User: What surface of nucleoside 2-deoxyribosyltransferase from Actinomycetes does this 64-residue minibinder cover?

Target: MVTLTICGSARHRAAIHQTGRLLGDAGFVVLTPPLHRIDELTAGQPAEAKELAWKGATFAHLNRIVKADVVFIVNPDGYLGSSTTLELGYAVALGKLVGAMMPDANELARGVLFDLVLHCKEVDLAVAELTNRLSPMAGKWPRT

Starting binder: MRRRRRRRRYQRILRKRARRWLKEVKEFFGREEKKGNMSEKLKKVYKFVEKQYADVLDEEFDFE

Folding the sequences together gives this model.
């Protein structure tokens, strides 16, 4: 059973949620970040509350990456952001297989770390392609 | 085999950090509750934070 952890910028929250749902429907174990915008959740609250919220969310998702077989980046416009860049580096250090919807639009140093780039801007197509690549024959990765 | 060993090590490190942070969470929100400062919005932040740390702690029960 393959466990996927979904990463991506909060700007792509809806796509992240949809990706997680569709991959779960396809039979994968899928771990997704919370849908909350932490800045909105903590607006007007004490600084310590904001810090504790960010610490919790950050380390909980790093733990989801530890549990993953595959880390999949939802970047339909090629954008990652700083939090996703941190998560990418963590996934690479742990030896996880890293897939992404699109190449990185802004930084070659990030894009060269993707093991699998689907070239799919739409979630439905990306999930179908990823499912095909990770189906029961996933023990041998196809060339290209 | 070595991937399982590395995974368990990283989980243990995160678990130790999570327990320290959960203590900080309970201390901070406990102080705010005693002061009468627990607005409905701050309660929502507390529930969110507790959920995040509990998710990390739940992953530490993987041995038998």

Expert: Its two helices lie across a mostly helical face, running roughly from the target's H36 to K67 and extending to L94. The structures and effects described here all come from computation, not experiment.

User: Binder E27 has no lasting contact, while Y53 rests on the target's K55 and G56 and hydrogen-bonds to its L52 backbone. Could E27S/Y53F cost the binder some of its grip?

Expert: No, the predicted grip stays about as before. S27 makes no contact either, and F53 keeps the ring against target K55 and G56. The hydrogen bond goes with the hydroxyl and seems dispensable here. The starting binder remains the working design.

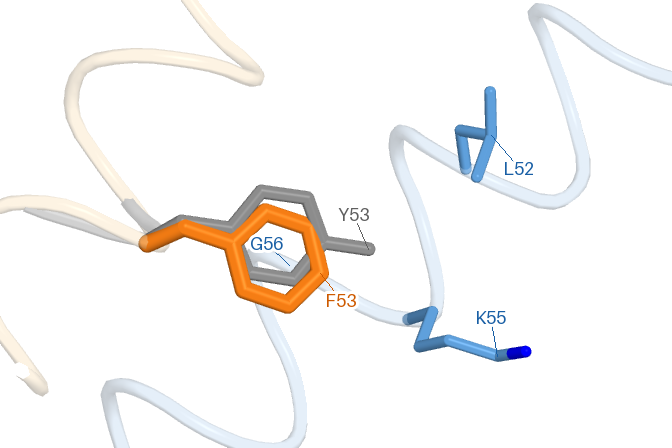
Y53F beside target L52, K55 and G56, with the old side chain gray, the new one orange and target residues blue. These views use one predicted model apiece and draw its polar contacts as dashes; the description keeps to bonds found in a majority of the models.

User: Binder L14 lies against target F59, L62 and N63. Does L14K/Y53W, which also enlarges that tyrosine, improve binding?

Expert: No, predicted binding stays about the same, so neither substitution is kept. K14 hydrogen-bonds to target N63, W53 has no lasting contact, and binder Y10 and Q11 lose target L94 and V66, respectively. The new bond may offset some lost packing.

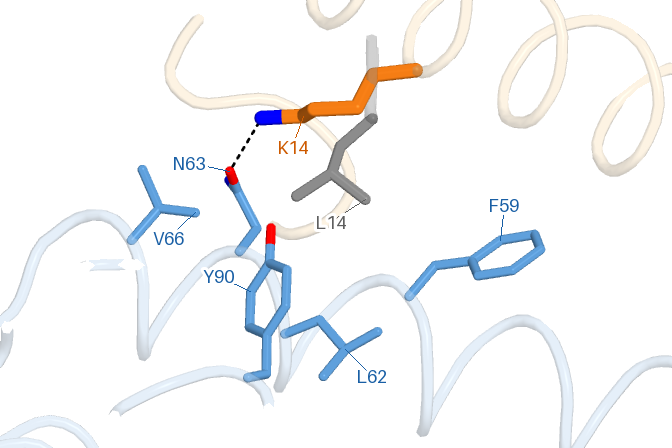
L14K with target F59, L62, N63, V66 and Y90.

User: Binder K41 hydrogen-bonds to the target's A43 backbone and leans on its Q45. Is binding worse or better with K41E/Y53F?

Expert: Most likely neither, by prediction, and the working design stands. E41 only grazes target Q45, while F53 again covers K55 and G56. Both replaced side chains lose their backbone hydrogen bonds, suggesting that neither bond is essential.

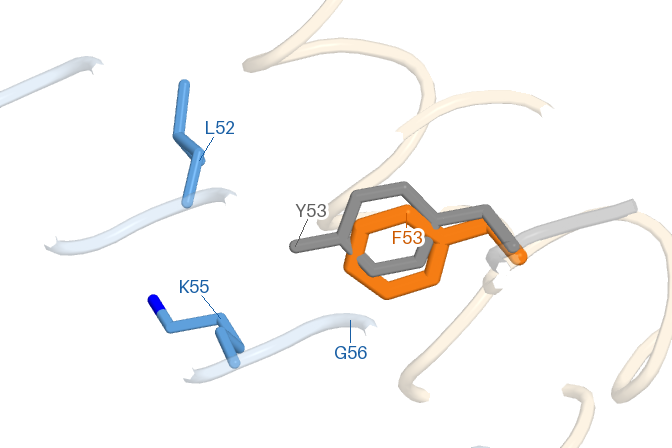
Y53F near target L52, K55 and G56.

User: Binder R31 forms a salt bridge with target E48. How would binding shift with R31Q/Y53L, which also replaces the ring over target K55 and G56?

Expert: It is predicted to weaken, so the variant is dropped. Q31 loses the bridge, and L53 reaches only target G56. Binder F48 also leaves target A53, and binder D55 loses its bridge to target R64. Lost charge pairing and thinner packing could both contribute.

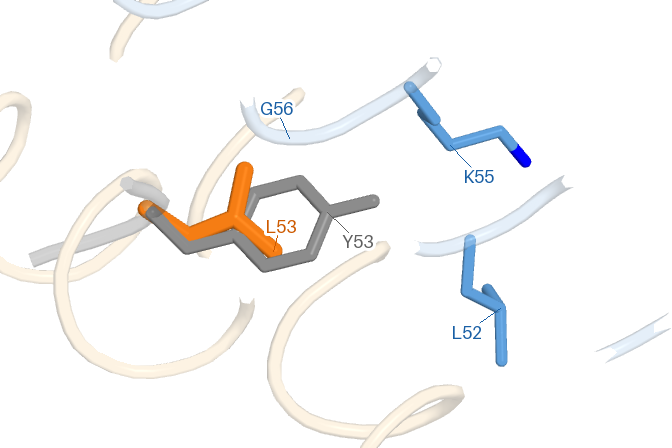
Y53L with target L52, K55 and G56.

User: Binder V45 sits against target L41 and T42. Could V45L, paired with Y53F, loosen the grip?

Expert: Yes, the modelled grip loosens, and the pair is discarded. L45 adds target Q45, and F53 keeps its packing. Binder R7 gains a bridge to target D69, but binder L42 and F48 lose target Q45 and A53, respectively. Since earlier variants tolerate Y53F, crowding by the larger leucine is a plausible cause.

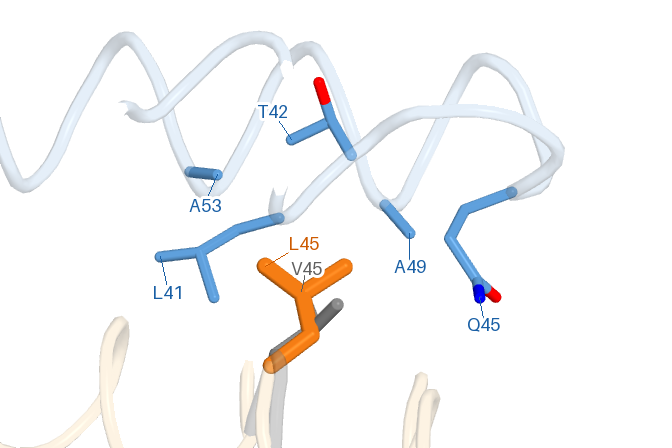
V45L among target L41, T42, Q45, A49 and A53.

User: Binder R3 just brushes target G95, and W21 rests on target F59. Does R3K/W21N improve binding?

Expert: Yes, predicted binding goes up, and this becomes the working design. K3 has no lasting contact, and N21 lies against target K55. Binder R7 gains hydrogen bonds to the target's V66 and K67 backbone, plus a salt bridge with D69. Removing the bulky tryptophan may let the helix settle differently, but neither substitution can be credited alone.

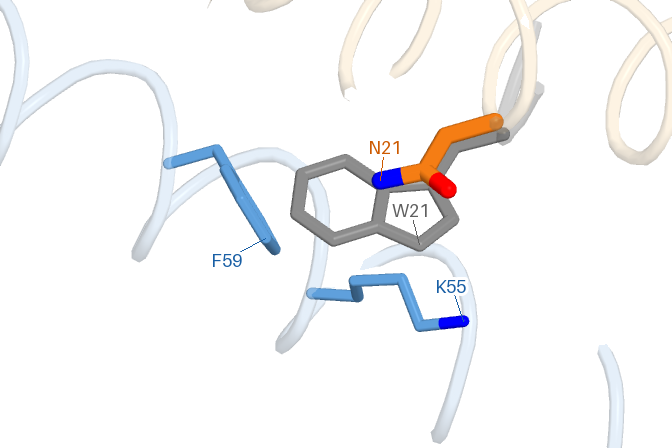
W21N with target K55 and F59.

User: Binder Q11 touches target V66, and V25 grazes target L52. Is binding worse or better with Q11M/V25R?

Expert: Much worse, the predictions say, so it is set aside. M11 touches target V66 and K67, while R25 still only grazes L52. These contacts don't explain the drop, though a long, charged arginine may fit poorly where a small hydrophobic residue was.

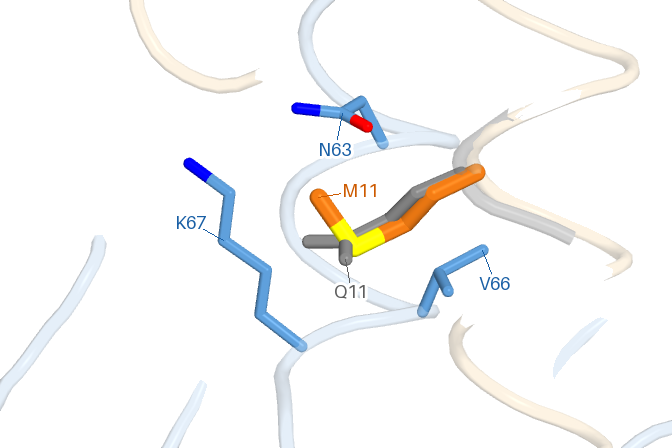
Q11M beside target N63, V66 and K67.

User: Binder R4 makes no lasting contact, and R17 lies along target F59. How would binding shift with R4S/R17L?

Expert: It is not expected to shift much, and neither is adopted. S4 stays clear, L17 still meets target F59, and binder R7 loses its hydrogen bond to target V66. Leucine can apparently supply the same nonpolar contact as arginine's carbon chain.

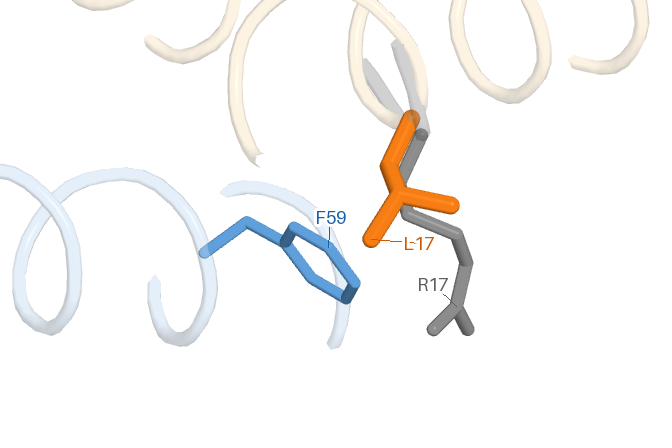
R17L next to target F59.

User: Binder R7 bonds to target V66, K67 and D69, close to the like-charged K96. Binder F48 nestles among target P34, H36, I38, L41, A53 and A57. Could R7Y/F48V cost some grip?

Expert: Yes, the computed grip loosens, and the working design stays. Y7 rests on target V66 and K96 without the polar bonds, and V48 reaches only H36 and L41. Valine probably underfills this largely hydrophobic pocket, although the change at position 7 may contribute.

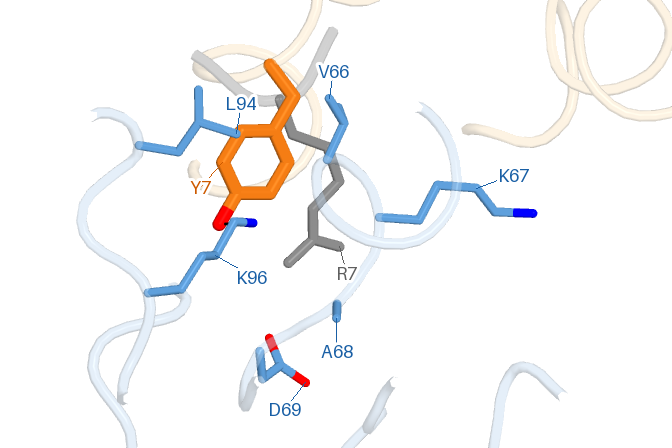
R7Y with target V66, K67, A68, D69, L94 and K96.

User: Does R7I/R20K, replacing that same bonded arginine and the binder's noncontacting R20, improve binding?

Expert: No, predicted binding stays about the same, so it is not carried forward. I7 only skims target V66 and K96, and K20 stays clear. R7's bonds seem to bring little net benefit, perhaps because nearby K96 repels it. That makes F48V the likelier cause of the previous loss.

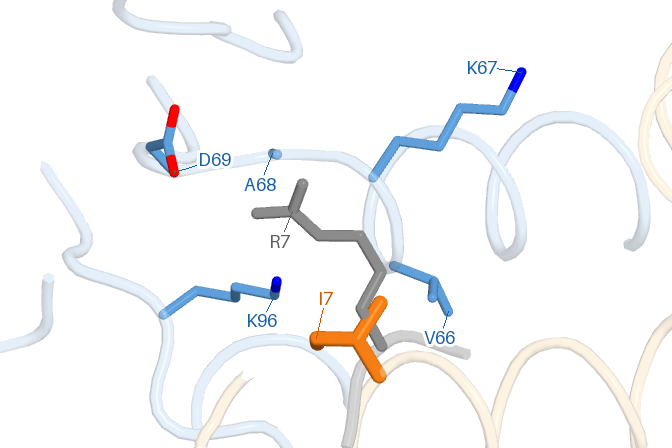
R7I near target V66, K67, A68, D69 and K96.

User: Binder F29 lightly touches target A49 and L52, and L42 lies against target Q45. Is binding worse or better with F29Y/L42R?

Expert: Far worse in the model, and both are dropped. Y29 keeps the light contacts, and R42 hydrogen-bonds to target Q45 and touches P46, but binder F48 loses target A53. Added polarity may disturb how the helices sit, outweighing the new bond.

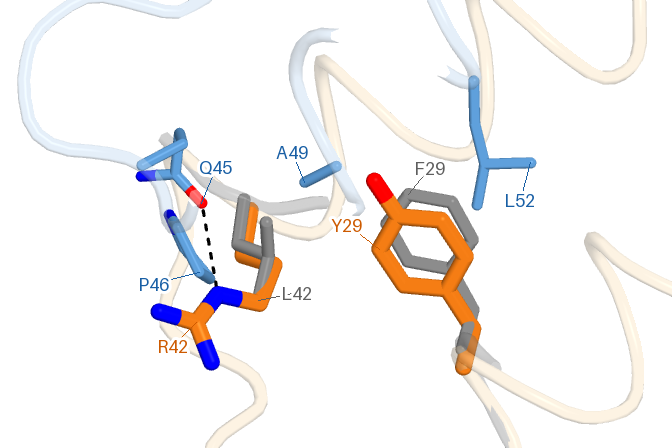
L42R and F29Y with target Q45, P46, A49 and L52.

User: E59, in a binder loop, forms a salt bridge with target K67. How would binding shift with F29K/E59A, which also replaces that lightly touching phenylalanine?

Expert: It would likely weaken, by prediction, so the working design holds. Neither new residue keeps a contact. Binder F28 loses target A49, though binder V45 picks it up, and binder Q52 loses target A57. Either the missing bridge or a charge replacing a hydrophobic ring could be responsible.

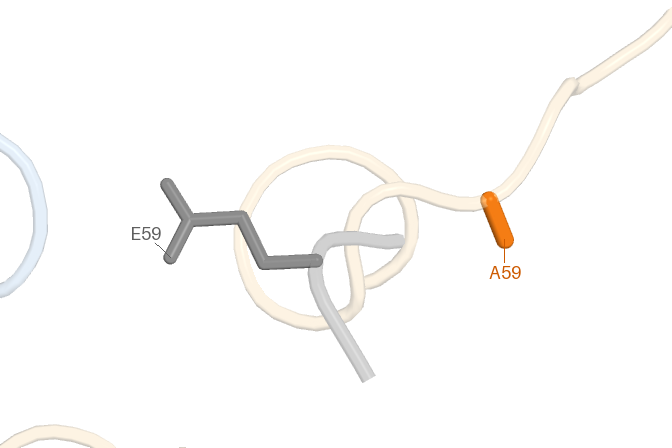
E59A, with the old binder laid onto the new pose and no target residue close enough to be drawn.

User: Binder K3 has no lasting contact, and Y10 rests on target V66 and L94. Could K3F/Y10E loosen the grip?

Expert: No, the predicted grip tightens, making this the working design. F3 stays clear, while E10 keeps both contacts and adds packing and a hydrogen bond with target Y90. A few contacts fade elsewhere, including binder F48's with target P34. The bond to Y90 is a plausible reason, as is less positive charge on an arginine-rich helix near target K67 and K96.

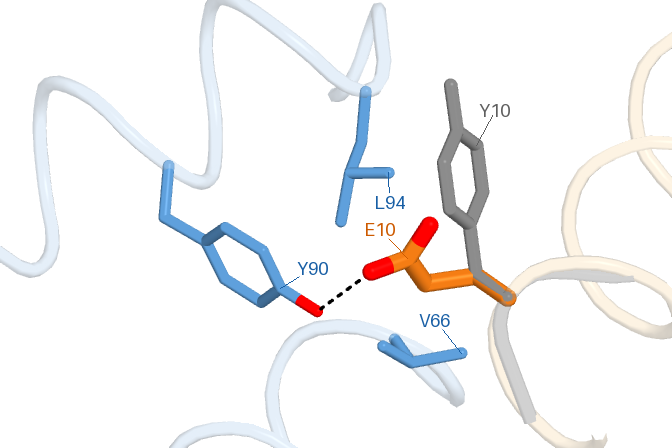
Y10E with target V66, Y90 and L94.

User: Binder Y53 now lies on target G56 and F59, and binder D55 grazes target N63 and R64. Does Y53F/D55E improve binding?

Expert: No, it is predicted to bind worse and is not kept. F53 adds target K55, E55 forms a salt bridge with target R64, and binder F48 and V56 gain packing. These gains leave the decline unexplained.

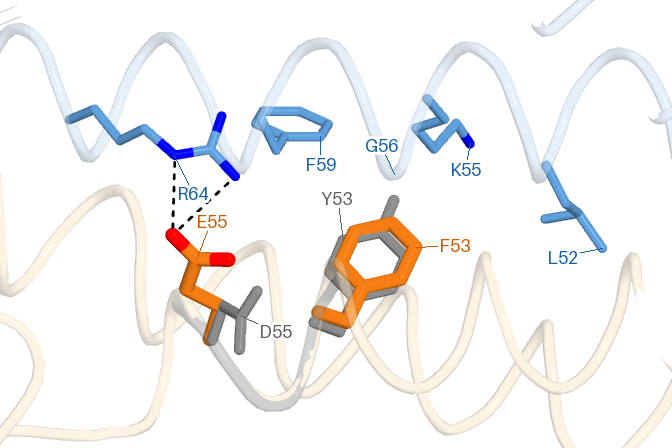
Y53F and D55E with target L52, K55, G56, F59 and R64.

User: Neither F3 nor F63 of the binder keeps a target contact. Is binding worse or better with F3L/F63L?

Expert: Most likely neither, according to the predictions, and the working design is unchanged. Neither leucine engages the target, so these positions appear not to need aromatic rings.

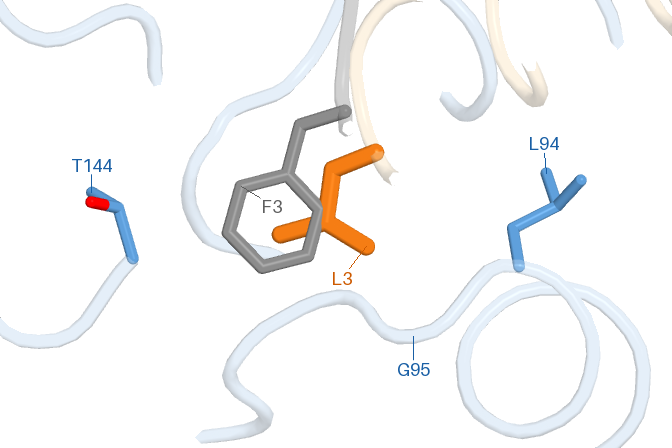
F3L with target L94, G95 and T144.

User: How would binding shift with F3K/Y53F, restoring lysine at the binder's noncontacting position 3 and changing the tyrosine over target G56 and F59?

Expert: It is expected to weaken, so both are left out. K3 brushes target G95, and F53 touches K55, G56 and F59. The returning positive charge may hurt, but Y53F appears in both weaker variants of this working design, so the hydroxyl may now matter. The contacts don't settle it.

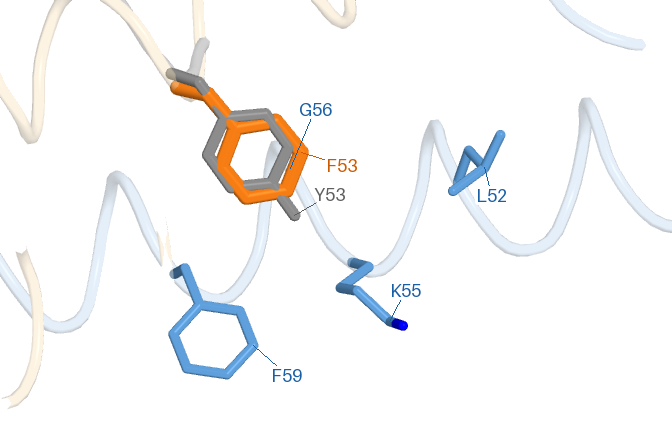
Y53F beside target L52, K55, G56 and F59.

User: Binder F28 covers target P46, E48, A49 and L52. Could F28W/Y53L, which also removes the ring over target G56 and F59, cost some grip?

Expert: Yes, the modelled grip loosens, and the variant is passed over. W28 keeps the same partners, but L53 holds only target G56. Despite small gains elsewhere, binder F48 loses target A53. This echoes the earlier Y53L variant, suggesting that leucine suits this spot poorly, though W28 may share the blame.

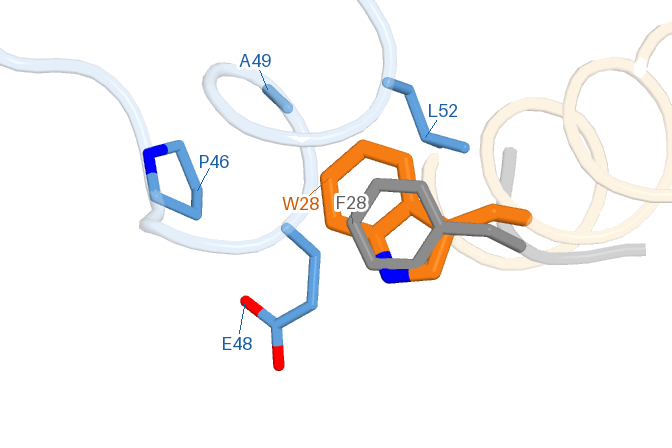
F28W against target P46, E48, A49 and L52.

User: Binder K41 hydrogen-bonds to the target's E40 and A43 backbone and touches Q45. Binder Q52 lies across target G56 and A57. Does K41M/Q52G improve binding?

Expert: No, predicted binding is far worse, so it is rejected. M41 only skims target L41 and Q45, and G52 grazes A60. Binder F28, F48 and V49 each lose a contact, with target P46, A53 and L52 respectively. Since an earlier variant tolerates K41E, glycine is the likelier culprit: it removes a packing side chain and tends to destabilize helices.

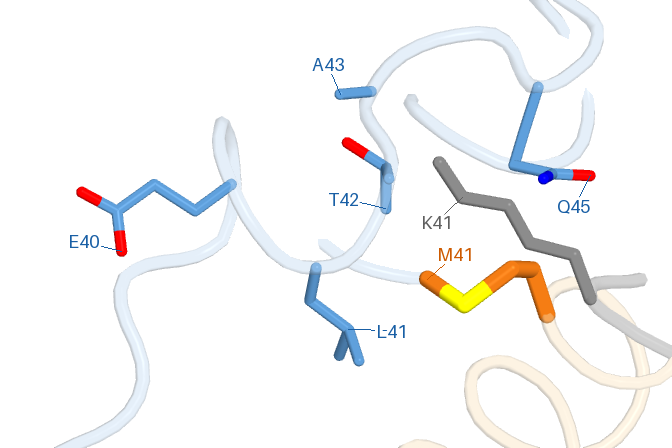
K41M with target E40, L41, T42, A43 and Q45.

User: Which design comes out best overall?

Expert: The one that carries R3K/W21N and then K3F/Y10E, amounting to R3F/Y10E/W21N. It is predicted to bind far better than the starting binder, with a confidently modelled interface.

Final binder: MRFRRRRRREQRILRKRARRNLKEVKEFFGREEKKGNMSEKLKKVYKFVEKQYADVLDEEFDFE

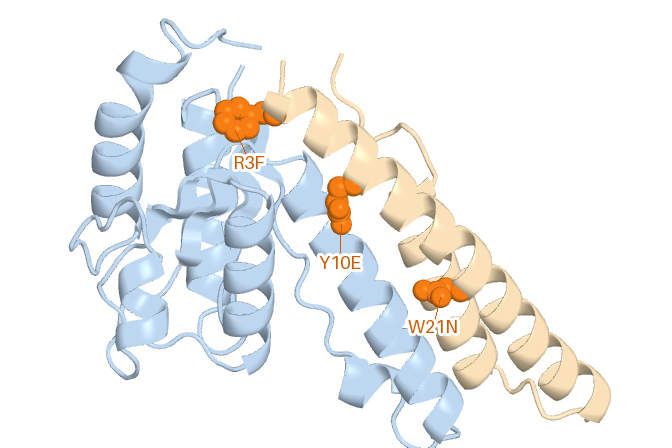
The whole final complex, with the target pale blue, the binder pale orange and side chains that differ from the start as orange spheres.

User: What does this target want from a binder?

Expert: The predictions favor close packing along the binder's second helix. That means a large hydrophobic ring at 48 for the pocket around target I38, L41, A53 and A57, a compact valine at 45, glutamine at 52 and tyrosine at 53 over target G56. Every variant that loses the contact between binder F48 and target A53 is predicted to bind worse.

On the first helix, they favor F28 over target P46 to L52, glutamate at 10 reaching target Y90, the smaller asparagine at 21 and an uncharged residue at 3. Binder positions 7, 14 and 17 touch the target but tolerate some change.

They argue against valine at binder position 48, glycine at 52, leucine at 45 or 53, arginine at 25 or 42, and polar replacements for F29. Because substitutions come in pairs, each preference is an inference. An extra hydrogen bond or salt bridge does not reliably improve predicted binding, so preserving the packing comes first.